# An antibody Fv against bovine ABR

Target, active breakpoint cluster region-related protein (ABR) from Bos taurus: VKISVVTKRERSKVPYIVRQCVEEVEKRGIEEVGIYRISGVATDIQALKAVFDANNKDILLMLSDMDINAIAGTLKLYFRELPEPLLTDRLYPAFMEGIALSDPAAKENCMMHLLRSLPDPNLITFLFLLEHLKRVAEKEPVNKMSLHNLATVFGPTLLRPSEVESKAHLTSAADIWSHDVMAQVQVLLYYLQHPPISF

Starting Fv: VH: EVQLVQSGGGLVKPGGSLRLSCAASGFTFSDYYMNWVRQAPGKGLEWVSYISYSGDYTDYADSVKGRFTISRDNAKNSLYLQMNSLRAEDTAVYYCARELVLSGYSDAFDIWGQGTMVTVSS VL: DIQMTQSPSSVSASIGDRVTITCRASQSIYSYLNWYQQKPGKAPKLLIYAASSLQSGVPSRFSGSGSGTYFTLTISSLQAEDFAVYFCQQYYSTPYTFGGGTKVDIK

Folding the sequences together gives this model.
Amino acid sequence: VKISVVTKRERSKVPYIVRQCVEEVEKRGIEEVGIYRISGVATDIQALKAVFDANNKDILLMLSDMDINAIAGTLKLYFRELPEPLLTDRLYPAFMEGIALSDPAAKENCMMHLLRSLPDPNLITFLFLLEHLKRVAEKEPVNKMSLHNLATVFGPTLLRPSEVESKAHLTSAADIWSHDVMAQVQVLLYYLQHPPISF
Amino acid sequence: EVQLVQSGGGLVKPGGSLRLSCAASGFTFSDYYMNWVRQAPGKGLEWVSYISYSGDYTDYADSVKGRFTISRDNAKNSLYLQMNSLRAEDTAVYYCARELVLSGYSDAFDIWGQGTMVTVSS
Amino acid sequence: DIQMTQSPSSVSASIGDRVTITCRASQSIYSYLNWYQQKPGKAPKLLIYAASSLQSGVPSRFSGSGSGTYFTLTISSLQAEDFAVYFCQQYYSTPYTFGGGTKVDIK
């Protein structure tokens, strides 16, 4: 289900699953070594996802007892399973072109314009996640997660080509895969290092 | 200077309509969600509505849903509240308010208009 | 809807006193809470956002704390200009809701 449908139905600016997972990681996962990099137990992730999908009253109890890596994994799974990536597949080519610009001023103008081109729910959810990831990276001495580590985890998750574009790339696997993944990481890293003025 | 300047209030009979305006200056208006908050005389604050950056997404308090319409014109740096089917209980000072800039984390209202009185009486 | 219950409804205190105002939410709102000050005839003014973050230009004698369902606003040394009504506000979900307000009078 698209983020815009979810946020309208929930009467919220950010999807409930995103807010709850982020808040729990803020509460007890900020100092977890390898948070977001370490995989949680898959059956726990699927169970938590099912409870969120059912809008079950037991969510809060389940969150308080759940391994924090499973909660982080549930957040990652949510973004991975979106019918359209958070940064949209429509803008994917534009993000790829923008990050490749050599002139810093032109790059800044382009990258900020692309953010403003997102649907409002996508933009505010991305900014919410971005602020969280910055706070995680501020605790790198303890949790061992740098901005680059977080961009590696989330870049390809949030910015993906459409299925049509993906199929076009599959015939030349290694070189094309390496370029796209590196660029996807660089897009998220750019915003982590150059946050919108409101931060 | 960052400011929100309001206009459009007044006295109206029950069932009537009014349109409130809020003109923004000193900041990039389209970067902000905007809100209306009201305060009945001698009472507390009640949130009325918000509108997203583009204007495509809105929400309303149940007490005004279906009767009030929030809108914005980013080219004119202006926020509006169209109030229809007004009732005596809509009598209040109406404030427009800006949310903190481009943050998904905080929906605090950091800049407020001066307030516009709306009186609904027969 | 998330109910915000604010106490006390009023307090009389002397200049220099420490004043504490509390706000309780009907469910967990994590740290999604703001504090506002409102003087007669004026619009509210943001003091604290995200439960504990001091807004730019607000004197350091104001502080906020708490999370979940219980929050406090503290004025460490009351000044004459702090005579006002104070409101908490949750922004965890719409409708955004305010506490009933606390009137602080200088004794």

The starting Fv covered a largely helical site. Its heavy chain (HC) met the basic loop residues R11 and K13, the acidic D120, and a hydrophobic patch of L123, I124, L127 and F128. Its light chain (LC) lay along Y16, R19, Q20 and E23 and also reached the basic loop.

Binder residues carry HC or LC, and unprefixed residues belong to ABR. Numbering is sequential along each chain, following no antibody scheme. Nothing here was measured: every structure and outcome is a prediction.

## The basic loop and its neighbours

Step 1 made two HC mutations, Y to E at position 50 and V to E at position 101, which were expected to weaken binding greatly. HC Y50 had rested against K13, while HC V101 had no lasting contact. The variant could not be placed reliably on ABR, so the cause stayed unclear, and the starting Fv remained the running best.

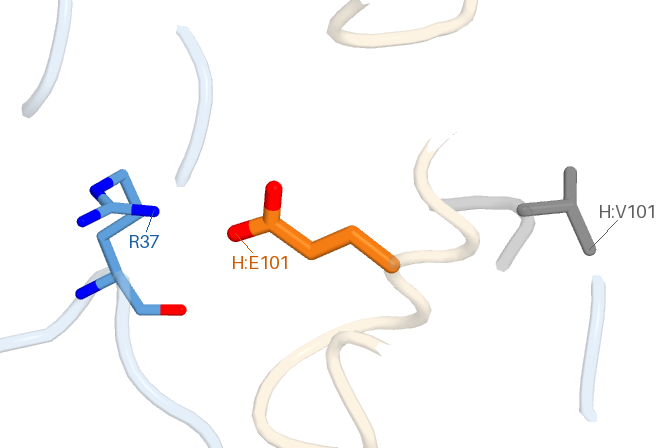
HC V to E at position 101 near R37, with the old binder overlaid on the new pose, the old side chain gray, the new one orange and the target blue. The close-ups each come from a single predicted structure, whose polar contacts are dashed; the text goes by what most predictions agree on, which may be fewer bonds.

Step 2 combined HC S to Y at position 106, HC D to G at position 107 and LC Y to S at position 30. This variant may well have bound far more tightly than the running best, by prediction, and replaced it. HC Y106 packed against K13 and V14, where serine had made no steady contact, while HC G107 gave up a salt bridge to K13. LC S30 traded packing on Q20 and E23 for a hydrogen bond to E23. The new contacts may have outweighed the losses, but no mutation could be credited alone.

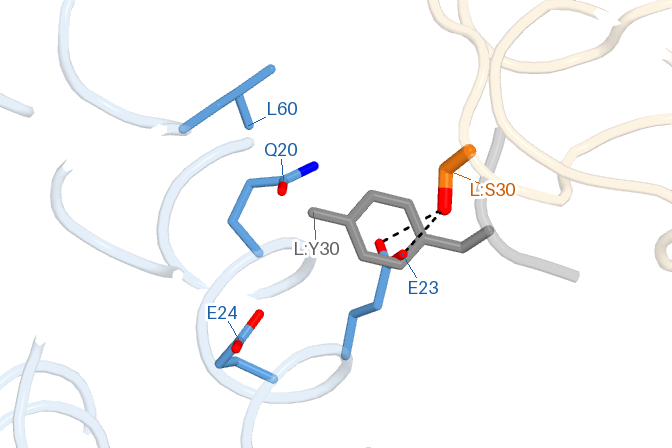
LC Y to S at position 30, with Q20, E23, E24 and L60.

Step 3, LC T to Y at position 94 with LC P to E at position 95, was worth a look because it sharply impaired predicted binding. LC T94 had held R11 through hydrogen bonds and packing, and LC P95 had grazed it. No dependable pose emerged. Added bulk and the loss of a rigid proline may have distorted CDR-L3, and both mutations were dropped.

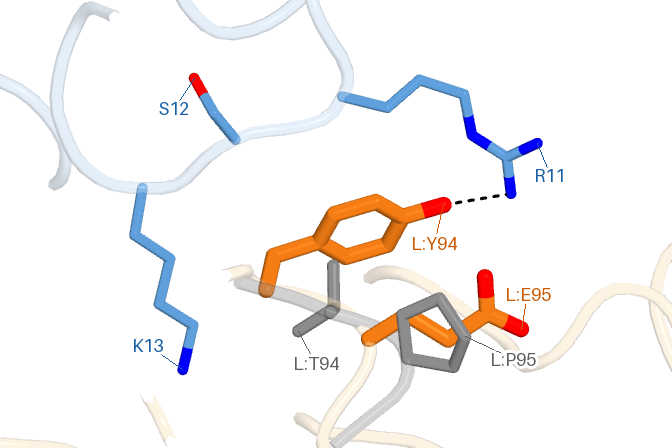
LC T to Y at position 94 and P to E at position 95 near R11, S12 and K13, with the old binder overlaid on the new pose.

Step 4 brought HC S to N at position 52, LC Y to W at position 92 and LC Y to E at position 96, together expected to leave binding about as it was. LC W92 kept the tyrosine's contacts with Y16 and R19, suggesting that either ring suited that surface. HC N52 lost a hydrogen bond to D120, and LC E96 lost one to K13. New HC contacts with F199 and D120 may have compensated. The running best stood.

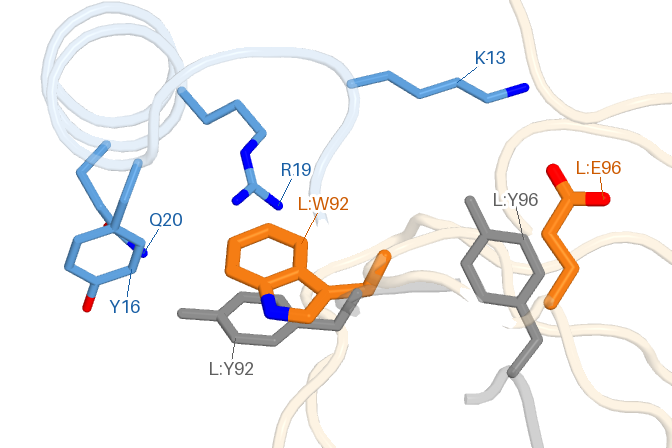
LC Y to W at position 92 and Y to E at position 96, with K13, Y16, R19 and Q20.

Step 5 joined HC D to S at position 56, HC G to D at position 107 and LC Y to S at position 91. As modelled, the variant may well have bound as tightly as the running best, which was retained. HC S56 only brushed D120, HC D107 only brushed K13, and LC position 91 made no steady contact either way. HC Y106 left K13 and V14 while HC Y105 gained F128, perhaps an even trade.

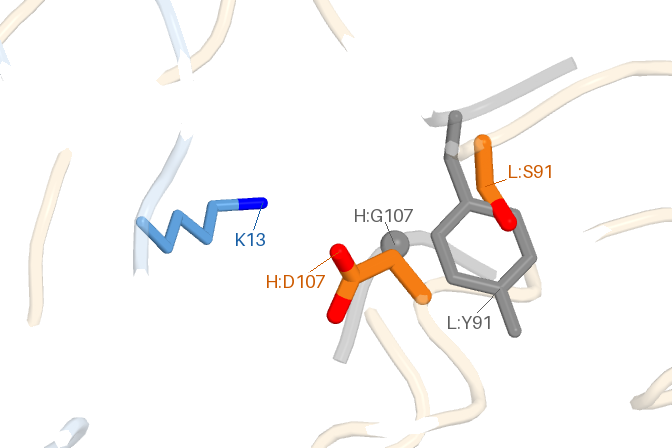
HC G to D at position 107 and LC Y to S at position 91, with K13.

## The heavy-chain loops, D120 and the target's C-terminal end

Step 6, HC D to S at position 31 with HC Y to R at position 106, merited a look because it probably impaired predicted binding. HC S31 gave up a salt bridge to R116 for a glancing touch on F199. HC R106 lay against I124 instead of K13 and V14, possibly repelled by the lysine's like charge. Either change could have mattered, and the pair was set aside.

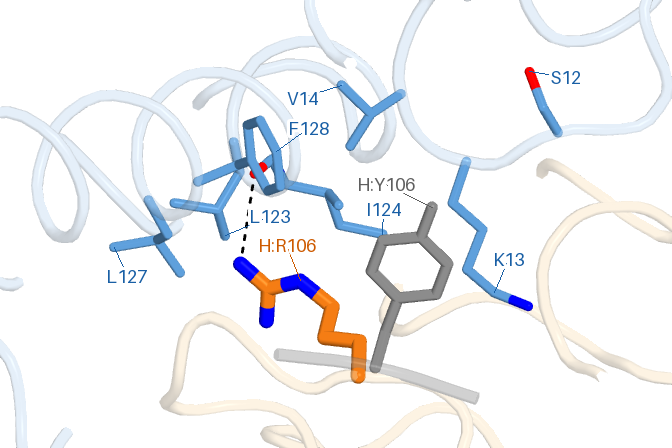
HC Y to R at position 106, with K13, V14, I124 and neighbouring target residues.

Step 7 made four HC mutations: S to R at position 54, D to S at position 56, L to R at position 102 and G to D at position 107. They were expected to improve binding and were carried forward. In a shifted pose, HC R54 formed a salt bridge with D120 and a hydrogen bond to the L118 backbone. HC S56 also bonded to D120, so an acid near that acidic residue had given way to a donor.

HC R102 reached the P196 backbone, I197 and F199, where leucine had held nothing steadily. HC D107 paired with K13 as HC Y106 withdrew, and HC Y105 gained E26 and F128. Better charge matching plausibly helped, though the contributions could not be separated.

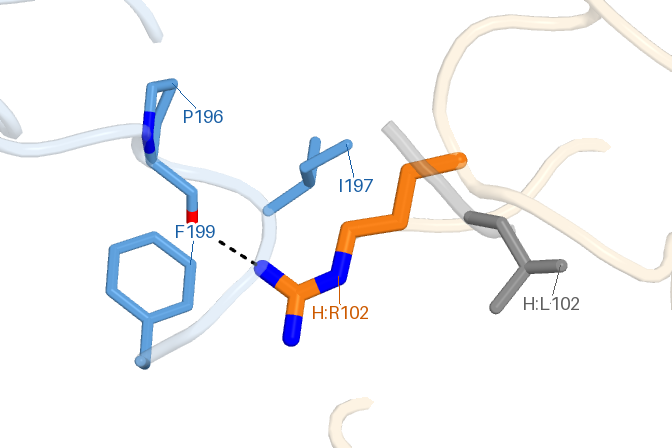
HC L to R at position 102, with P196, I197 and F199.

## CDR-H3 and the surface around F128

Step 8 changed HC G to E at position 104 and HC Y to E at position 105. By prediction, this variant may well have bound far less tightly than the running best, and it was discarded. HC Y105 had bonded to E26 and packed against F128, E131 and R135. HC E105 kept F128 and formed a salt bridge with R135, but put negative charge beside E26. HC E104 made a backbone hydrogen bond to E131. Repulsion near these target acids may have contributed, as may the loss of the HC R54 bridge to D120.

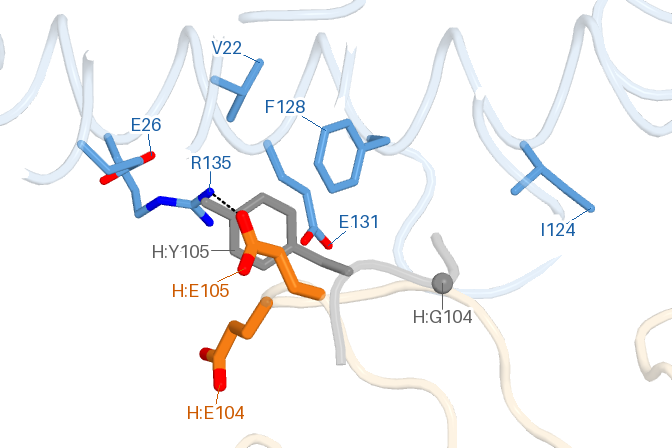
HC G to E at position 104 and Y to E at position 105, with E26, F128, E131 and R135.

Step 9, HC R to L at position 102 with HC G to A at position 104, was of interest because it hardly moved predicted binding. HC L102 lost the bond to P196 and only skimmed L127, I197 and S198. HC A104 settled against F128, which glycine had scarcely reached, perhaps offsetting that loss. Neither mutation was kept.

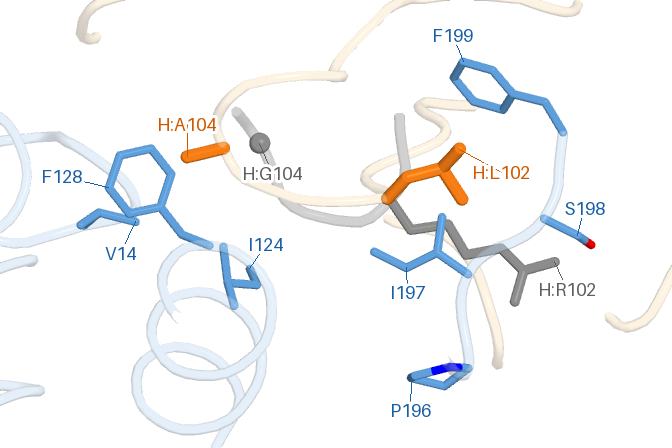
HC R to L at position 102 and G to A at position 104, with F128 and P196 to F199.

Step 10 made three HC mutations, D to S at position 31, R to P at position 102 and D to E at position 107. They were expected to strengthen binding and entered the running best. HC S31 exchanged the R116 salt bridge for packing on F199 and a hydrogen bond to its backbone. HC P102 kept F199 but released P196 and I197, and HC E107 preserved the bridge to K13. HC T28 and HC Y53 gained contacts with S198 and F199 respectively, so a closer fit around the target's end may explain the gain.

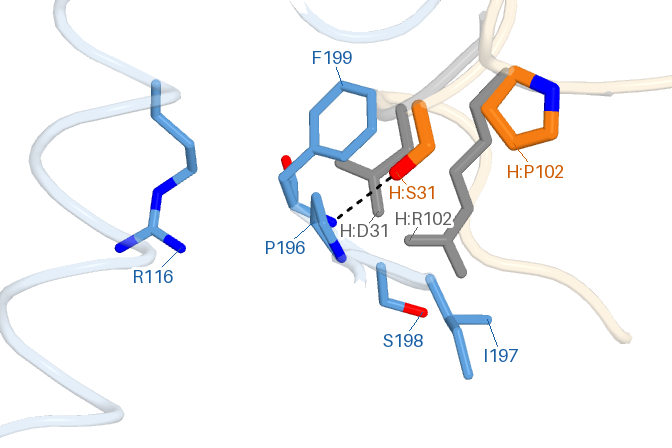
HC R to P at position 102 and D to S at position 31, with R116 and P196 to F199.

Step 11 was HC V to T at position 101. Taken alone, it may well have matched the running best in predicted affinity. Neither of these similarly sized residues held the target steadily. The HC E107 bridge to K13 and the LC Y92 bond to Q20 disappeared without evident cost. Valine stayed.

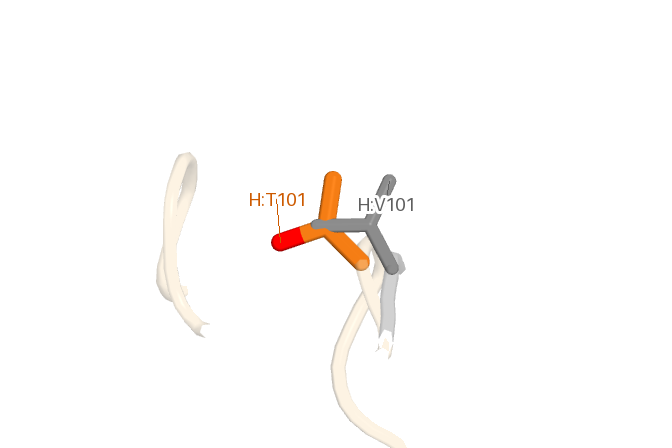
HC V to T at position 101, with no target residue near enough to draw.

Step 12, HC Y to W at position 105, deserved a look because it greatly impaired computed binding. Tyrosine had nestled among V22, F128, E131, H132 and R135, with hydrogen bonds to E26 and R135. Tryptophan kept only F128. Its larger ring, lacking the hydroxyl, apparently could not satisfy both the hydrophobic and polar parts of this surface. Tyrosine was retained.

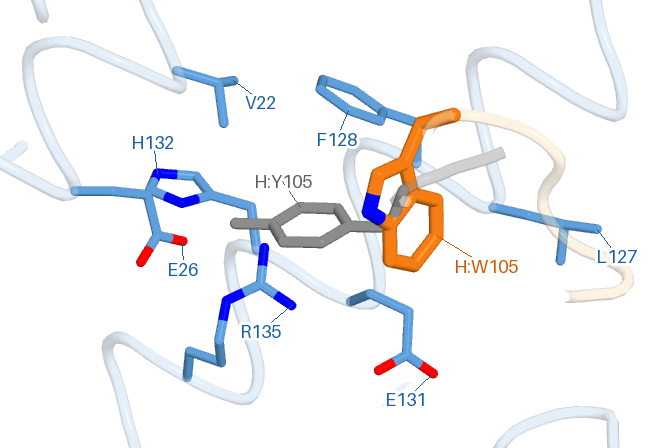
HC Y to W at position 105, with V22, E26, F128, E131, H132 and R135.

## CDR-H1 and CDR-H2 beside R116

Step 13, HC R to Y at position 54, was expected to leave binding much the same. Tyrosine lost the salt bridge to D120 and the bonds to the R116 and L118 backbones. It kept its own backbone bond to D120, leaned on R116 and bonded to the F199 backbone. Positive charge therefore seemed dispensable here, though the running best kept arginine.

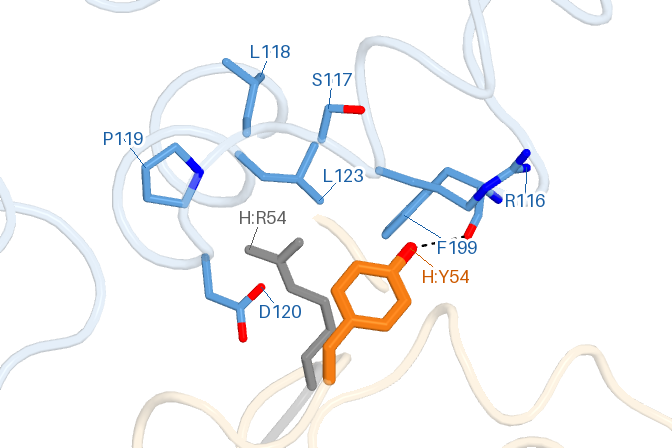
HC R to Y at position 54, with R116, L118, D120 and F199.

Step 14 was HC S to D at position 30. On its own, it may well have left binding far weaker than that of the running best, as modelled, and it was dropped. Serine had grazed F199, and aspartate merely grazed R116 without forming a salt bridge. These faint contacts did not explain so large an effect. The cost may have been indirect, since HC Y53 lost F199 and HC S103 lost L127 and E131.

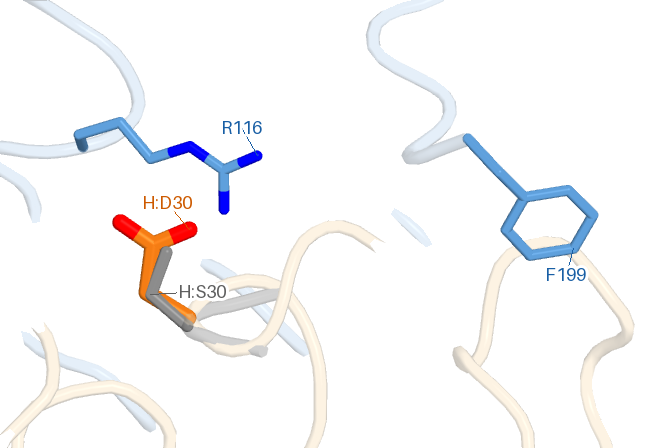
HC S to D at position 30, with R116 and F199.

## The whole interface

The overall best design came from step 10 and was predicted to bind far better than the start. It accumulated steps 2, 7 and 10, leaving HC S31, HC R54, HC S56, HC P102, HC Y106, HC E107 and LC S30 as its new residues.

Final Fv: VH: EVQLVQSGGGLVKPGGSLRLSCAASGFTFSSYYMNWVRQAPGKGLEWVSYISYRGSYTDYADSVKGRFTISRDNAKNSLYLQMNSLRAEDTAVYYCARELVPSGYYEAFDIWGQGTMVTVSS VL: DIQMTQSPSSVSASIGDRVTITCRASQSISSYLNWYQQKPGKAPKLLIYAASSLQSGVPSRFSGSGSGTYFTLTISSLQAEDFAVYFCQQYYSTPYTFGGGTKVDIK

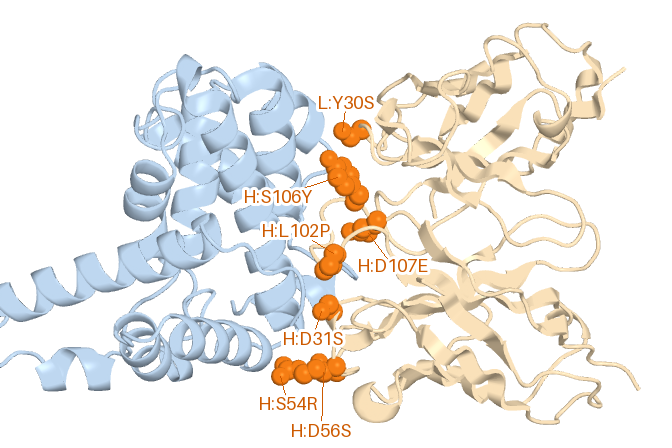
The final complex, with ABR pale blue, the Fv pale orange and the side chains that differ from the start as orange spheres.

The predictions most clearly favored tyrosine at HC position 105, where it combined packing around F128 with hydrogen bonds to E26 and R135. Around D120 they favored hydrogen-bond donors, including HC S52 and HC S56, with arginine or tyrosine serving at HC position 54. The basic loop was met by acids and aromatics: HC D59 at R11, and HC E99, HC E107, HC Y33 and HC Y50 at K13. Compact HC S31 and HC P102 against F199, and LC S30 at E23, were also favored, though only as parts of combined changes.

The predictions argued against tryptophan at HC position 105 and aspartate at HC position 30. They also disfavored paired glutamates at HC positions 104 and 105 or 50 and 101, and tyrosine with glutamate at LC positions 94 and 95. A nearby lysine or arginine on ABR was not enough to make an added acid favorable, especially when existing packing was lost.